Shaping a nanobody against a BTB domain

The target is a BTB domain-containing protein from birds (Neognathae), and the sequence used here may be just one domain of it. Its binding site combines strands bearing hydrophobic and basic side chains with neighboring helices and loops.

Target sequence: MGGRVQISFPQHAAALLESLNLLRLEGKFCDVHVHVGGRIFPAHKSVLAAASPFFHDKLLLQDGARLLLPPAIDPDAFEGLLHLIYSGHGGGAGVPVGGSGGIL

Starting nanobody: QVQLQESGGGLVQAGGSLRLSCAVSGSDFRIHEMDWYRQAPGKQRELVASLYRNGSTEYADSVKGRFTITRDNAKNTVYLQMNSLKPEDTAVYYCHAIVSGRTRGGELESYWGQGTQVTVSS

A model of the two together, with the target as the first chain:
Amino acid sequence: MGGRVQISFPQHAAALLESLNLLRLEGKFCDVHVHVGGRIFPAHKSVLAAASPFFHDKLLLQDGARLLLPPAIDPDAFEGLLHLIYSGHGGGAGVPVGGSGGIL
Amino acid sequence: QVQLQESGGGLVQAGGSLRLSCAVSGSDFRIHEMDWYRQAPGKQRELVASLYRNGSTEYADSVKGRFTITRDNAKNTVYLQMNSLKPEDTAVYYCHAIVSGRTRGGELESYWGQGTQVTVSS
């Protein structure tokens, strides 16, 4: 019985993402405030950039703690996009295609 | 809760100056960030200036060098000094406060004033 013990963490990615979403919802360890129509959503730059080529490019060009989205973007639709990014559950069809953000 | 009251708006000729004030009141708040927004008729509200708790500031490109946001902690008042005013600066100006660190459903709590009209004639 010497051999090695294999340790695995099934659901590691899902568990990690869930923990990151709880941190986001509590505003913890966030390094960007996304401004949408006067509403403000703390988030993690690394998560946004990893999930979205749009945010990847935007955050490389914008070096700051604030990301100001165009006023045409619906804040409720953006909130739904954040949930999708952090959870993978895309129940909403409200993500605007014609504005910044598109289908990510 | 937090209440914001703007004052100091009015009619001014192009090239002139105005100073807006935002009096902050309430018994259960710590302000993380104070902003000024403006909304011209038929346009969407736009961010003009921000003052962070650490004293740093940010400005929209359209007002850089002409507008200055400052704070007087003894009076619980935030100011927007507006110089070299242009007709394009005509708008209702709103004070906006972000309360420290606390989120509700992943959104920071924030409060708005009722606005003050600034009209710049040519």
């Amino acid at each position: 019985m010497g051999g090695r013990v294999q340790i695995s963490f099934p659901q590691h990615a899902a568990a990690l993402l869930e923990s990151l979403n709880l941190l986001r919802l509590e505003g913890k360890f966030c390094d960007v405030h996304v401004h949408v129509g006067g509403r403000i959503f703390p988030a993690h730059k690394s998560v946004l950039a990893a999930a979205s080529p749009f945010f990847h490019d935007k955050l490389l060009l914008q070096d700051g703690a604030r990301l100001l989205l165009p006023p045409a973007i619906d804040p409720d639709a953006f909130e739904g996009l954040l949930h999708l990014i952090y959870s993978g559950h895309g129940g909403g069809a409200g993500v605007p295609v014609g504005g910044s953000g598109g289908i990510l | 809760q937090v209440q914001l009251q703007e004052s100091g708006g009015g009619l001014v000729q192009a090239g002139g100056s105005l100073r807006l004030s935002c009096a902050v009141s309430g018994s259960d708040f710590r302000i993380h960030e104070m902003d000024w927004y403006r909304q011209a008729p038929g346009k969407q509200r736009e961010l003009v200036a921000s003052l962070y708790r650490n004293g740093s500031t940010e400005y929209a490109d359209s007002v850089k060098g002409r507008f200055t946001i400052t704070r007087d902690n003894a009076k619980n008042t935030v100011y927007l000094q507006m110089n070299s005013l242009k007709p394009e600066d005509t708008a209702v100006y709103y004070c906006h406060a972000i309360v420290s660190g606390r989120t509700r459903g992943g959104e920071l709590e924030s409060y708005w004033g009722q606005g003050t009209q600034v009209t710049v004639s040519s």

Residues are numbered sequentially along each chain, not by an antibody scheme. Every structure and binding outcome here comes from computation rather than experiment.

In the starting model, the nanobody's third binding loop, CDR3, lies along target R39 to P42 and reaches target L25, while CDR1 and CDR2 meet target H33 and R66. This design is the first running best, and each candidate alters whichever design currently holds that place.

Q: What happens with G106W and L108V together in CDR3? Binder G106 makes a backbone hydrogen bond with target L25. Binder L108 makes one with target I40 and rests against target H33, I40 and P42.

A: The pair is predicted to impair binding, and the model cannot place the nanobody confidently. Tryptophan may crowd the backbone contact, or valine may be too short for its patch; the effects cannot be separated.

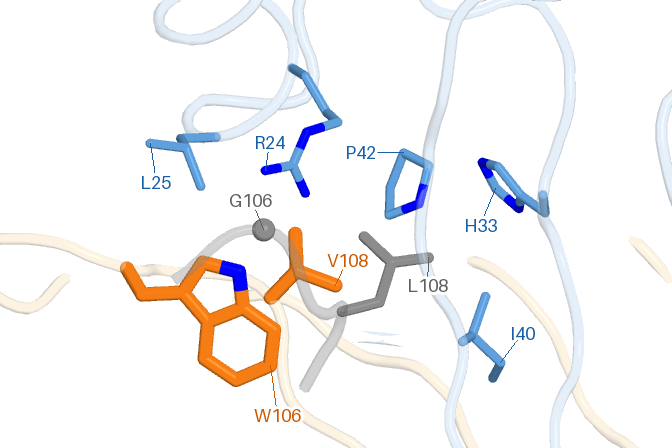
G106W and L108V on the earlier pose, with old side chains gray, new ones orange, and target R24, L25, H33, I40 and P42 blue. Dashes in these pictures mark polar contacts in a single prediction; a bond that most other predictions lack is treated as absent in the text.

Q: Binder E107, in CDR3, touches target R39 and F41 and forms a salt bridge with that arginine, but also sits near negatively charged target E79. How does E107I fare?

A: It is predicted to impair binding, with no reliable docking. Losing the salt bridge may cost more than is gained by easing repulsion from target E79.

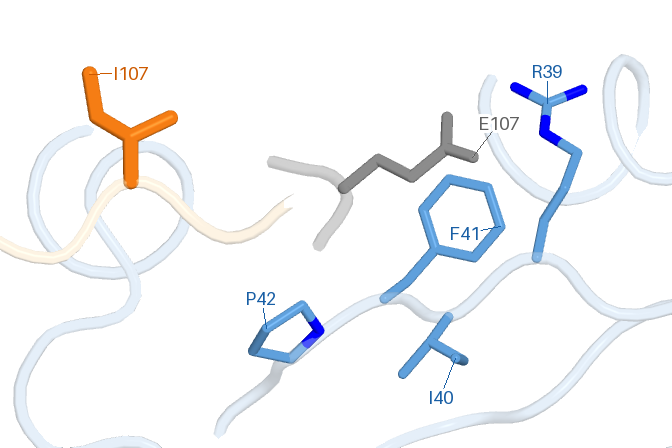
E107I on the earlier pose, beside target R39, I40, F41 and P42.

Q: What do E58V and L108M do together? Binder E58, in CDR2, pairs with the charge of target R66, while binder L108 covers target H33, I40 and P42.

A: Impaired binding is the prediction, and the binder's placement is uncertain. Valine cannot form the salt bridge, and flexible methionine may fit less snugly than leucine. Either could be responsible.

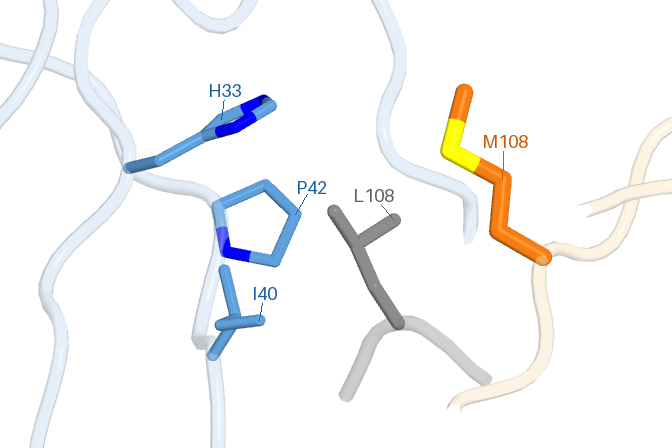
L108M on the earlier pose, with target H33, I40 and P42.

Q: E107V puts a small hydrophobic residue where the binder's glutamate meets target R39 and F41. What follows?

A: This swap is predicted to impair binding and yields no trustworthy complex. Like isoleucine, valine offers no charge to target R39, which may explain their shared result.

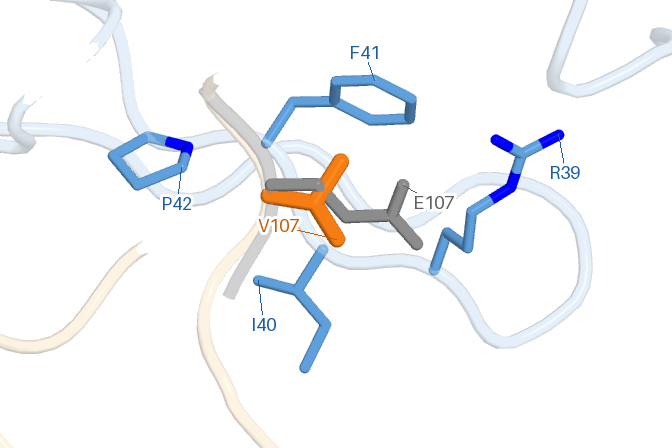
E107V near target R39, I40, F41 and P42.

Q: What about E107G, which removes the side chain facing target R39, F41 and E79?

A: The model predicts impaired binding and settles on no clear arrangement. Glycine needs no room, so the trouble at this position is probably lost interactions more than crowding.

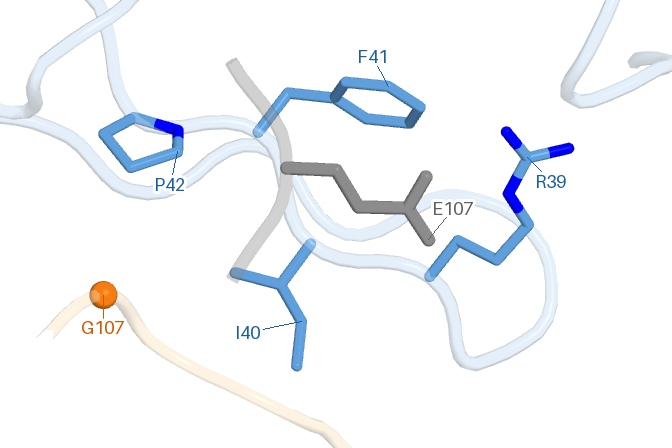
E107G on the earlier pose, with target R39, I40, F41 and P42.

Q: E107R reverses the charge of the binder residue that bridges to target R39 near target E79. How does it compare?

A: The reversal is predicted to impair binding, leaving the contacts unresolved. Arginine could attract target E79 but would repel target R39, and the swaps here suggest that pairing with the latter matters more.

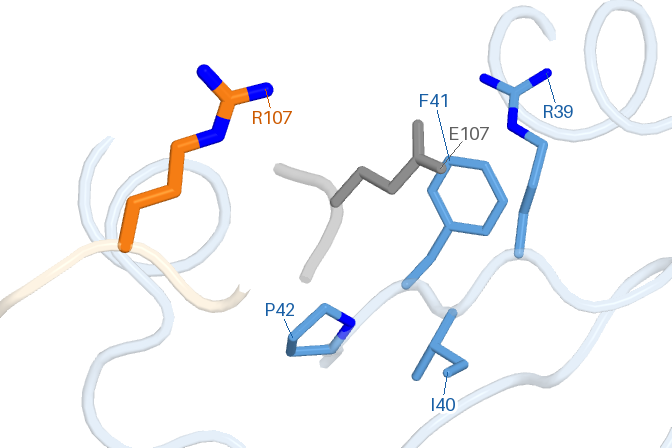
E107R on the earlier pose, alongside target R39, I40, F41 and P42.

Q: Binder S110, late in CDR3, only grazes target G38. What does S110P do?

A: It is predicted to improve binding and joins the running best. Proline rests on target I40, and the nanobody shifts. Binder E33 now leans on target H33, binder D35 forms a salt bridge with target R66, and binder Y52 meets target A65. In exchange, binder Q44 leaves target P71, and binder L47 and E58 lose their packing and salt bridge, respectively, with target R66. The ring may both add hydrophobic contact and stiffen the loop, though the wider rearrangement could also contribute.

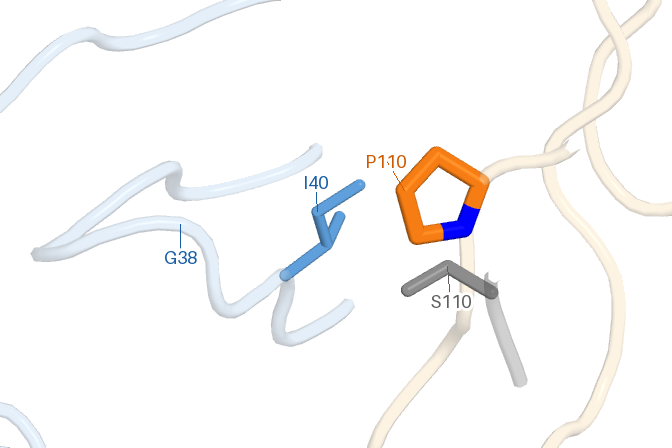
S110P beside target G38 and I40.

Q: In the new running best, E33 of CDR1 touches and hydrogen-bonds to target H33 and forms a salt bridge with target R66. How does E33N fare?

A: It is predicted to impair binding severely, and no dependable complex emerges. Asparagine can hydrogen-bond, but it is shorter and neutral, so it probably cannot serve both partners as glutamate does.

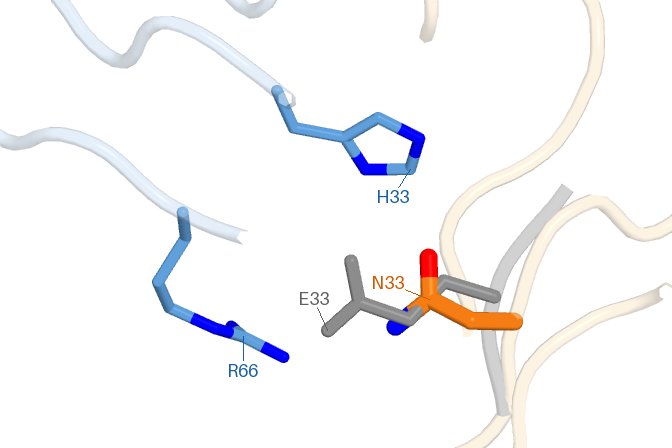
E33N with target H33 and R66.

Q: What comes of combining R104H with E107V? Binder R104, in CDR3, has no lasting target contact, while binder E107 still meets target R39 and F41.

A: The prediction is greatly impaired binding, with the docking in doubt. The earlier result for E107V alone makes the missing salt bridge a plausible cause, but the share due to R104H is unknown.

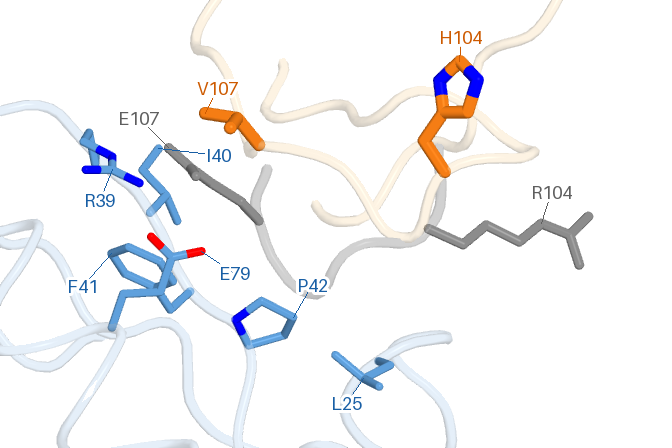
R104H and E107V on the earlier pose, with target L25, R39, I40, F41, P42 and E79.

Q: Binder I98, early in CDR3, lies against target I40. What is the effect of trimming one carbon with I98V?

A: Small as it is, the swap is predicted to impair binding sharply. The model gives no firm placement, but isoleucine's extra reach may be needed to pack tightly against target I40.

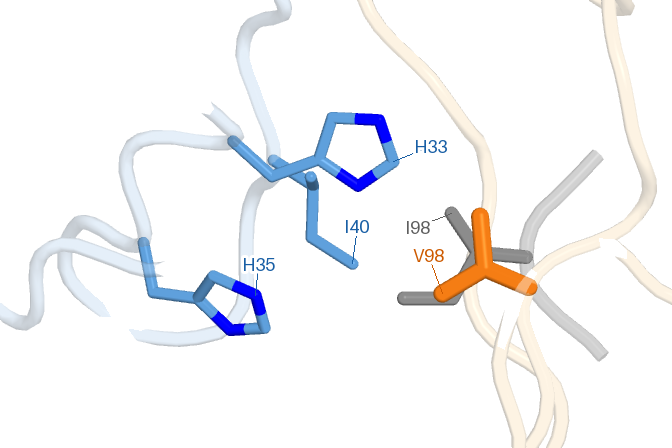
I98V near target H33, H35 and I40.

Q: How do G106T and L108I fare together? The old residues make backbone hydrogen bonds with target L25 and I40, respectively, and the leucine also covers target H33, I40 and P42.

A: This candidate is predicted to impair binding strongly and has no convincing bound position. Both new side chains branch close to the backbone, which could distort those hydrogen bonds, though neither swap is tested alone.

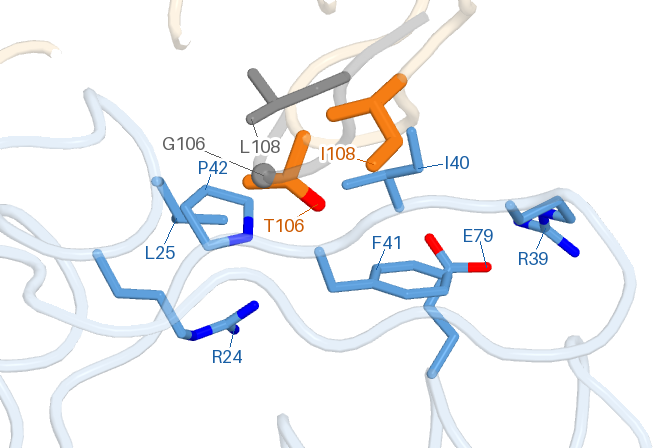
G106T and L108I on the earlier pose, with target R24, L25, R39, I40, F41, P42 and E79.

Q: Binder G105, in CDR3, just brushes target L25. What happens with G105R?

A: Greatly improved binding is predicted, so the running best now carries G105R along with S110P. The arginine lies against target L25. Its long hydrocarbon stem probably covers the leucine in a way glycine cannot, so the gain need not come from charge.

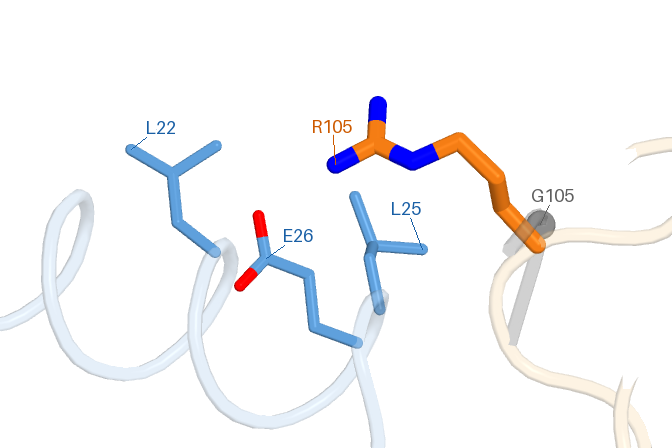
G105R beside target L22, L25 and E26.

Q: Binder Y52, in CDR2, touches target A65, while binder G101, in CDR3, has no consistent partner. What do Y52F and G101F do together?

A: They are predicted to improve binding, and both enter the running best. Binder F52 rests against target A65 and R66. That arginine also regains a hydrogen bond from binder S50 and a salt bridge from binder E58. Removing the tyrosine hydroxyl may let CDR2 settle around it. Binder F101 makes no lasting contact but could alter the shape of CDR3, so neither swap can take sole credit.

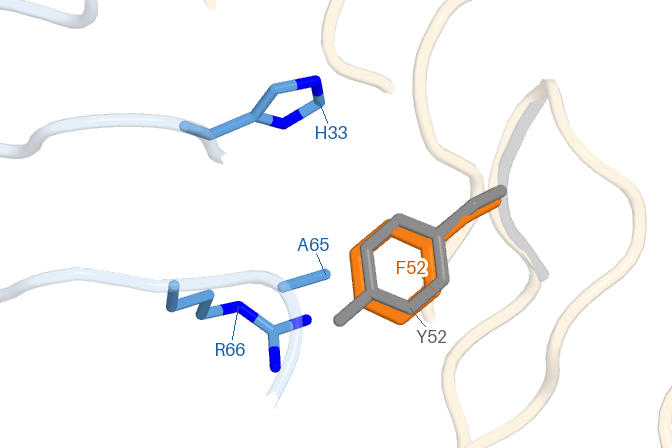
Y52F with target H33, A65 and R66.

Q: Binder H32, in CDR1, now sits against target G27. How does H32K compare with the running best?

A: It is predicted to impair binding badly, with no clear docking. A flat ring may suit the exposed backbone of a glycine better than a long, charged lysine does.

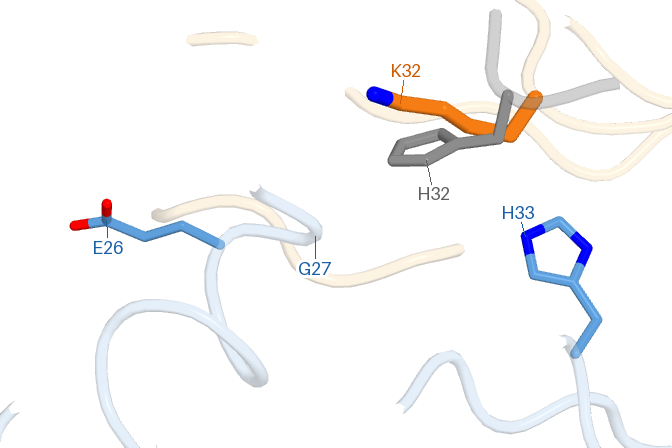
H32K near target E26, G27 and H33.

Q: What does G106D do at the CDR3 glycine whose backbone bonds to target L25?

A: The model predicts severely impaired binding and cannot position the binder reliably. With the earlier tryptophan and threonine candidates, this lone swap suggests that the loop needs glycine's small size or backbone freedom here.

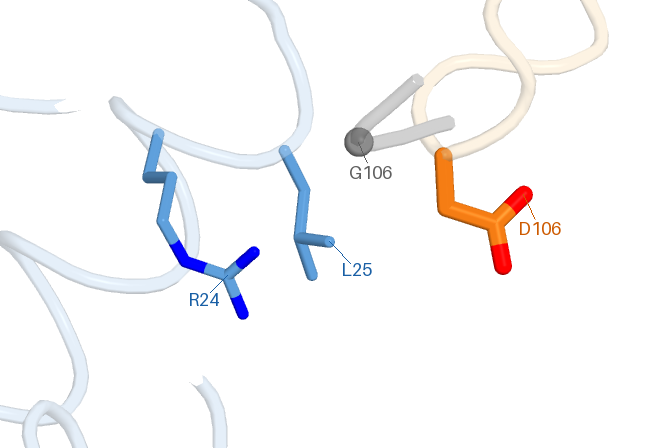
G106D beside target R24 and L25.

Q: Binder E109, in CDR3, makes no persistent contact with the target. What is the result of E109S?

A: Predicted binding is essentially unchanged, and the running best keeps E109. Serine also stays clear of the target, which probably explains the tolerance. A salt bridge appears between binder R105 and target E26 but brings no evident net gain.

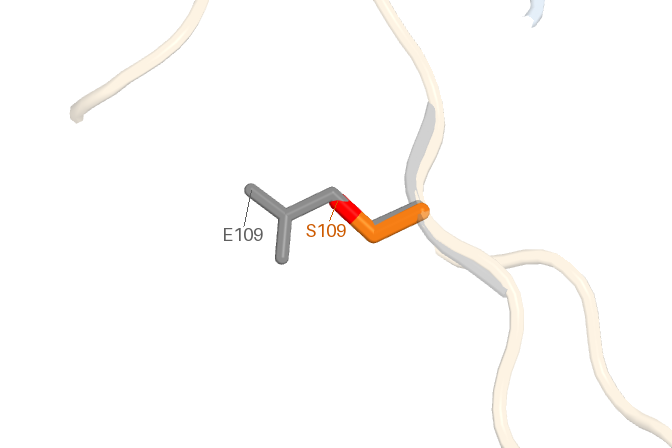
E109S, with no target residue close enough to be drawn.

Q: What happens when H32K is paired with T103G? Binder H32 touches target G27, while binder T103, in CDR3, has no stable contact in the running best.

A: Together they are predicted to impair binding heavily, and the complex is poorly defined. H32K alone gives a similar result and could account for this one; T103G does not rescue it.

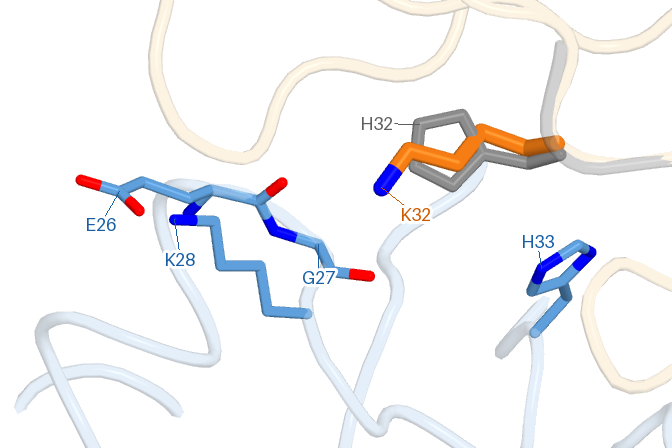
H32K on the earlier pose, with target E26, G27, K28 and H33.

Q: Binder D35, in CDR1, forms a salt bridge with target R66. How does D35Y fare?

A: The swap is predicted to impair binding greatly, leaving no dependable view of the interface. Tyrosine removes the negative charge and may also crowd the other binder residues gathered around target R66.

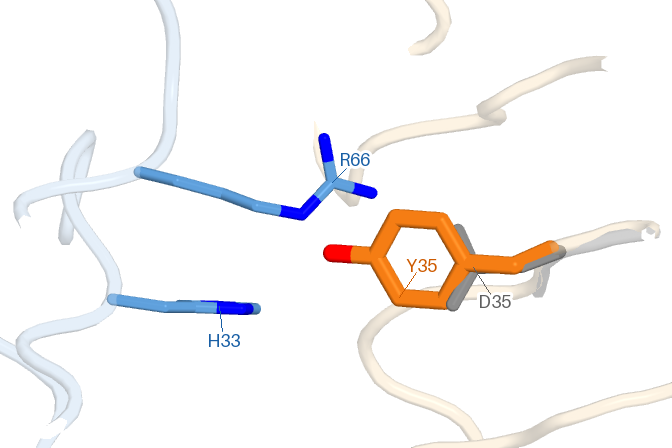
D35Y with target H33 and R66.

The overall best design carries Y52F, G101F, G105R and S110P. It is predicted to bind far better than the starting nanobody, and its interface is modelled with confidence.

Final sequence: QVQLQESGGGLVQAGGSLRLSCAVSGSDFRIHEMDWYRQAPGKQRELVASLFRNGSTEYADSVKGRFTITRDNAKNTVYLQMNSLKPEDTAVYYCHAIVSFRTRRGELEPYWGQGTQVTVSS

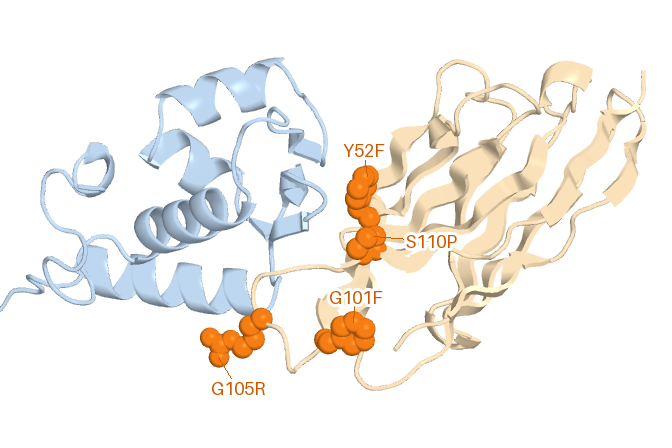
The whole final complex, with the target pale blue, the binder pale orange, and side chains that differ from the start as orange spheres.

The predictions favor a binder that meets the target's arginines with acidic side chains. Binder E33, D35 and E58 surround target R66, supported by the hydroxyl of binder S50 and the ring of binder F52. Binder E107 pairs with target R39 and outperforms every replacement tried, despite the nearby target E79.

They also favor closely fitted hydrophobic residues around target I40, supplied by binder I98, L108 and P110. At target L25, the preferred arrangement is a long side chain at binder position 105 beside a glycine at 106 that bonds through its backbone. At target G27, binder H32 provides packing and binder R53 a hydrogen bond to the backbone.

On these predictions, avoid removing the acids that form salt bridges, shortening binder I98, giving binder G106 a side chain or putting lysine at binder position 32. Binder L108 is best kept too, although it is only ever changed alongside another residue. The clearest modelled gains come from adding packing where a small residue only skims the target.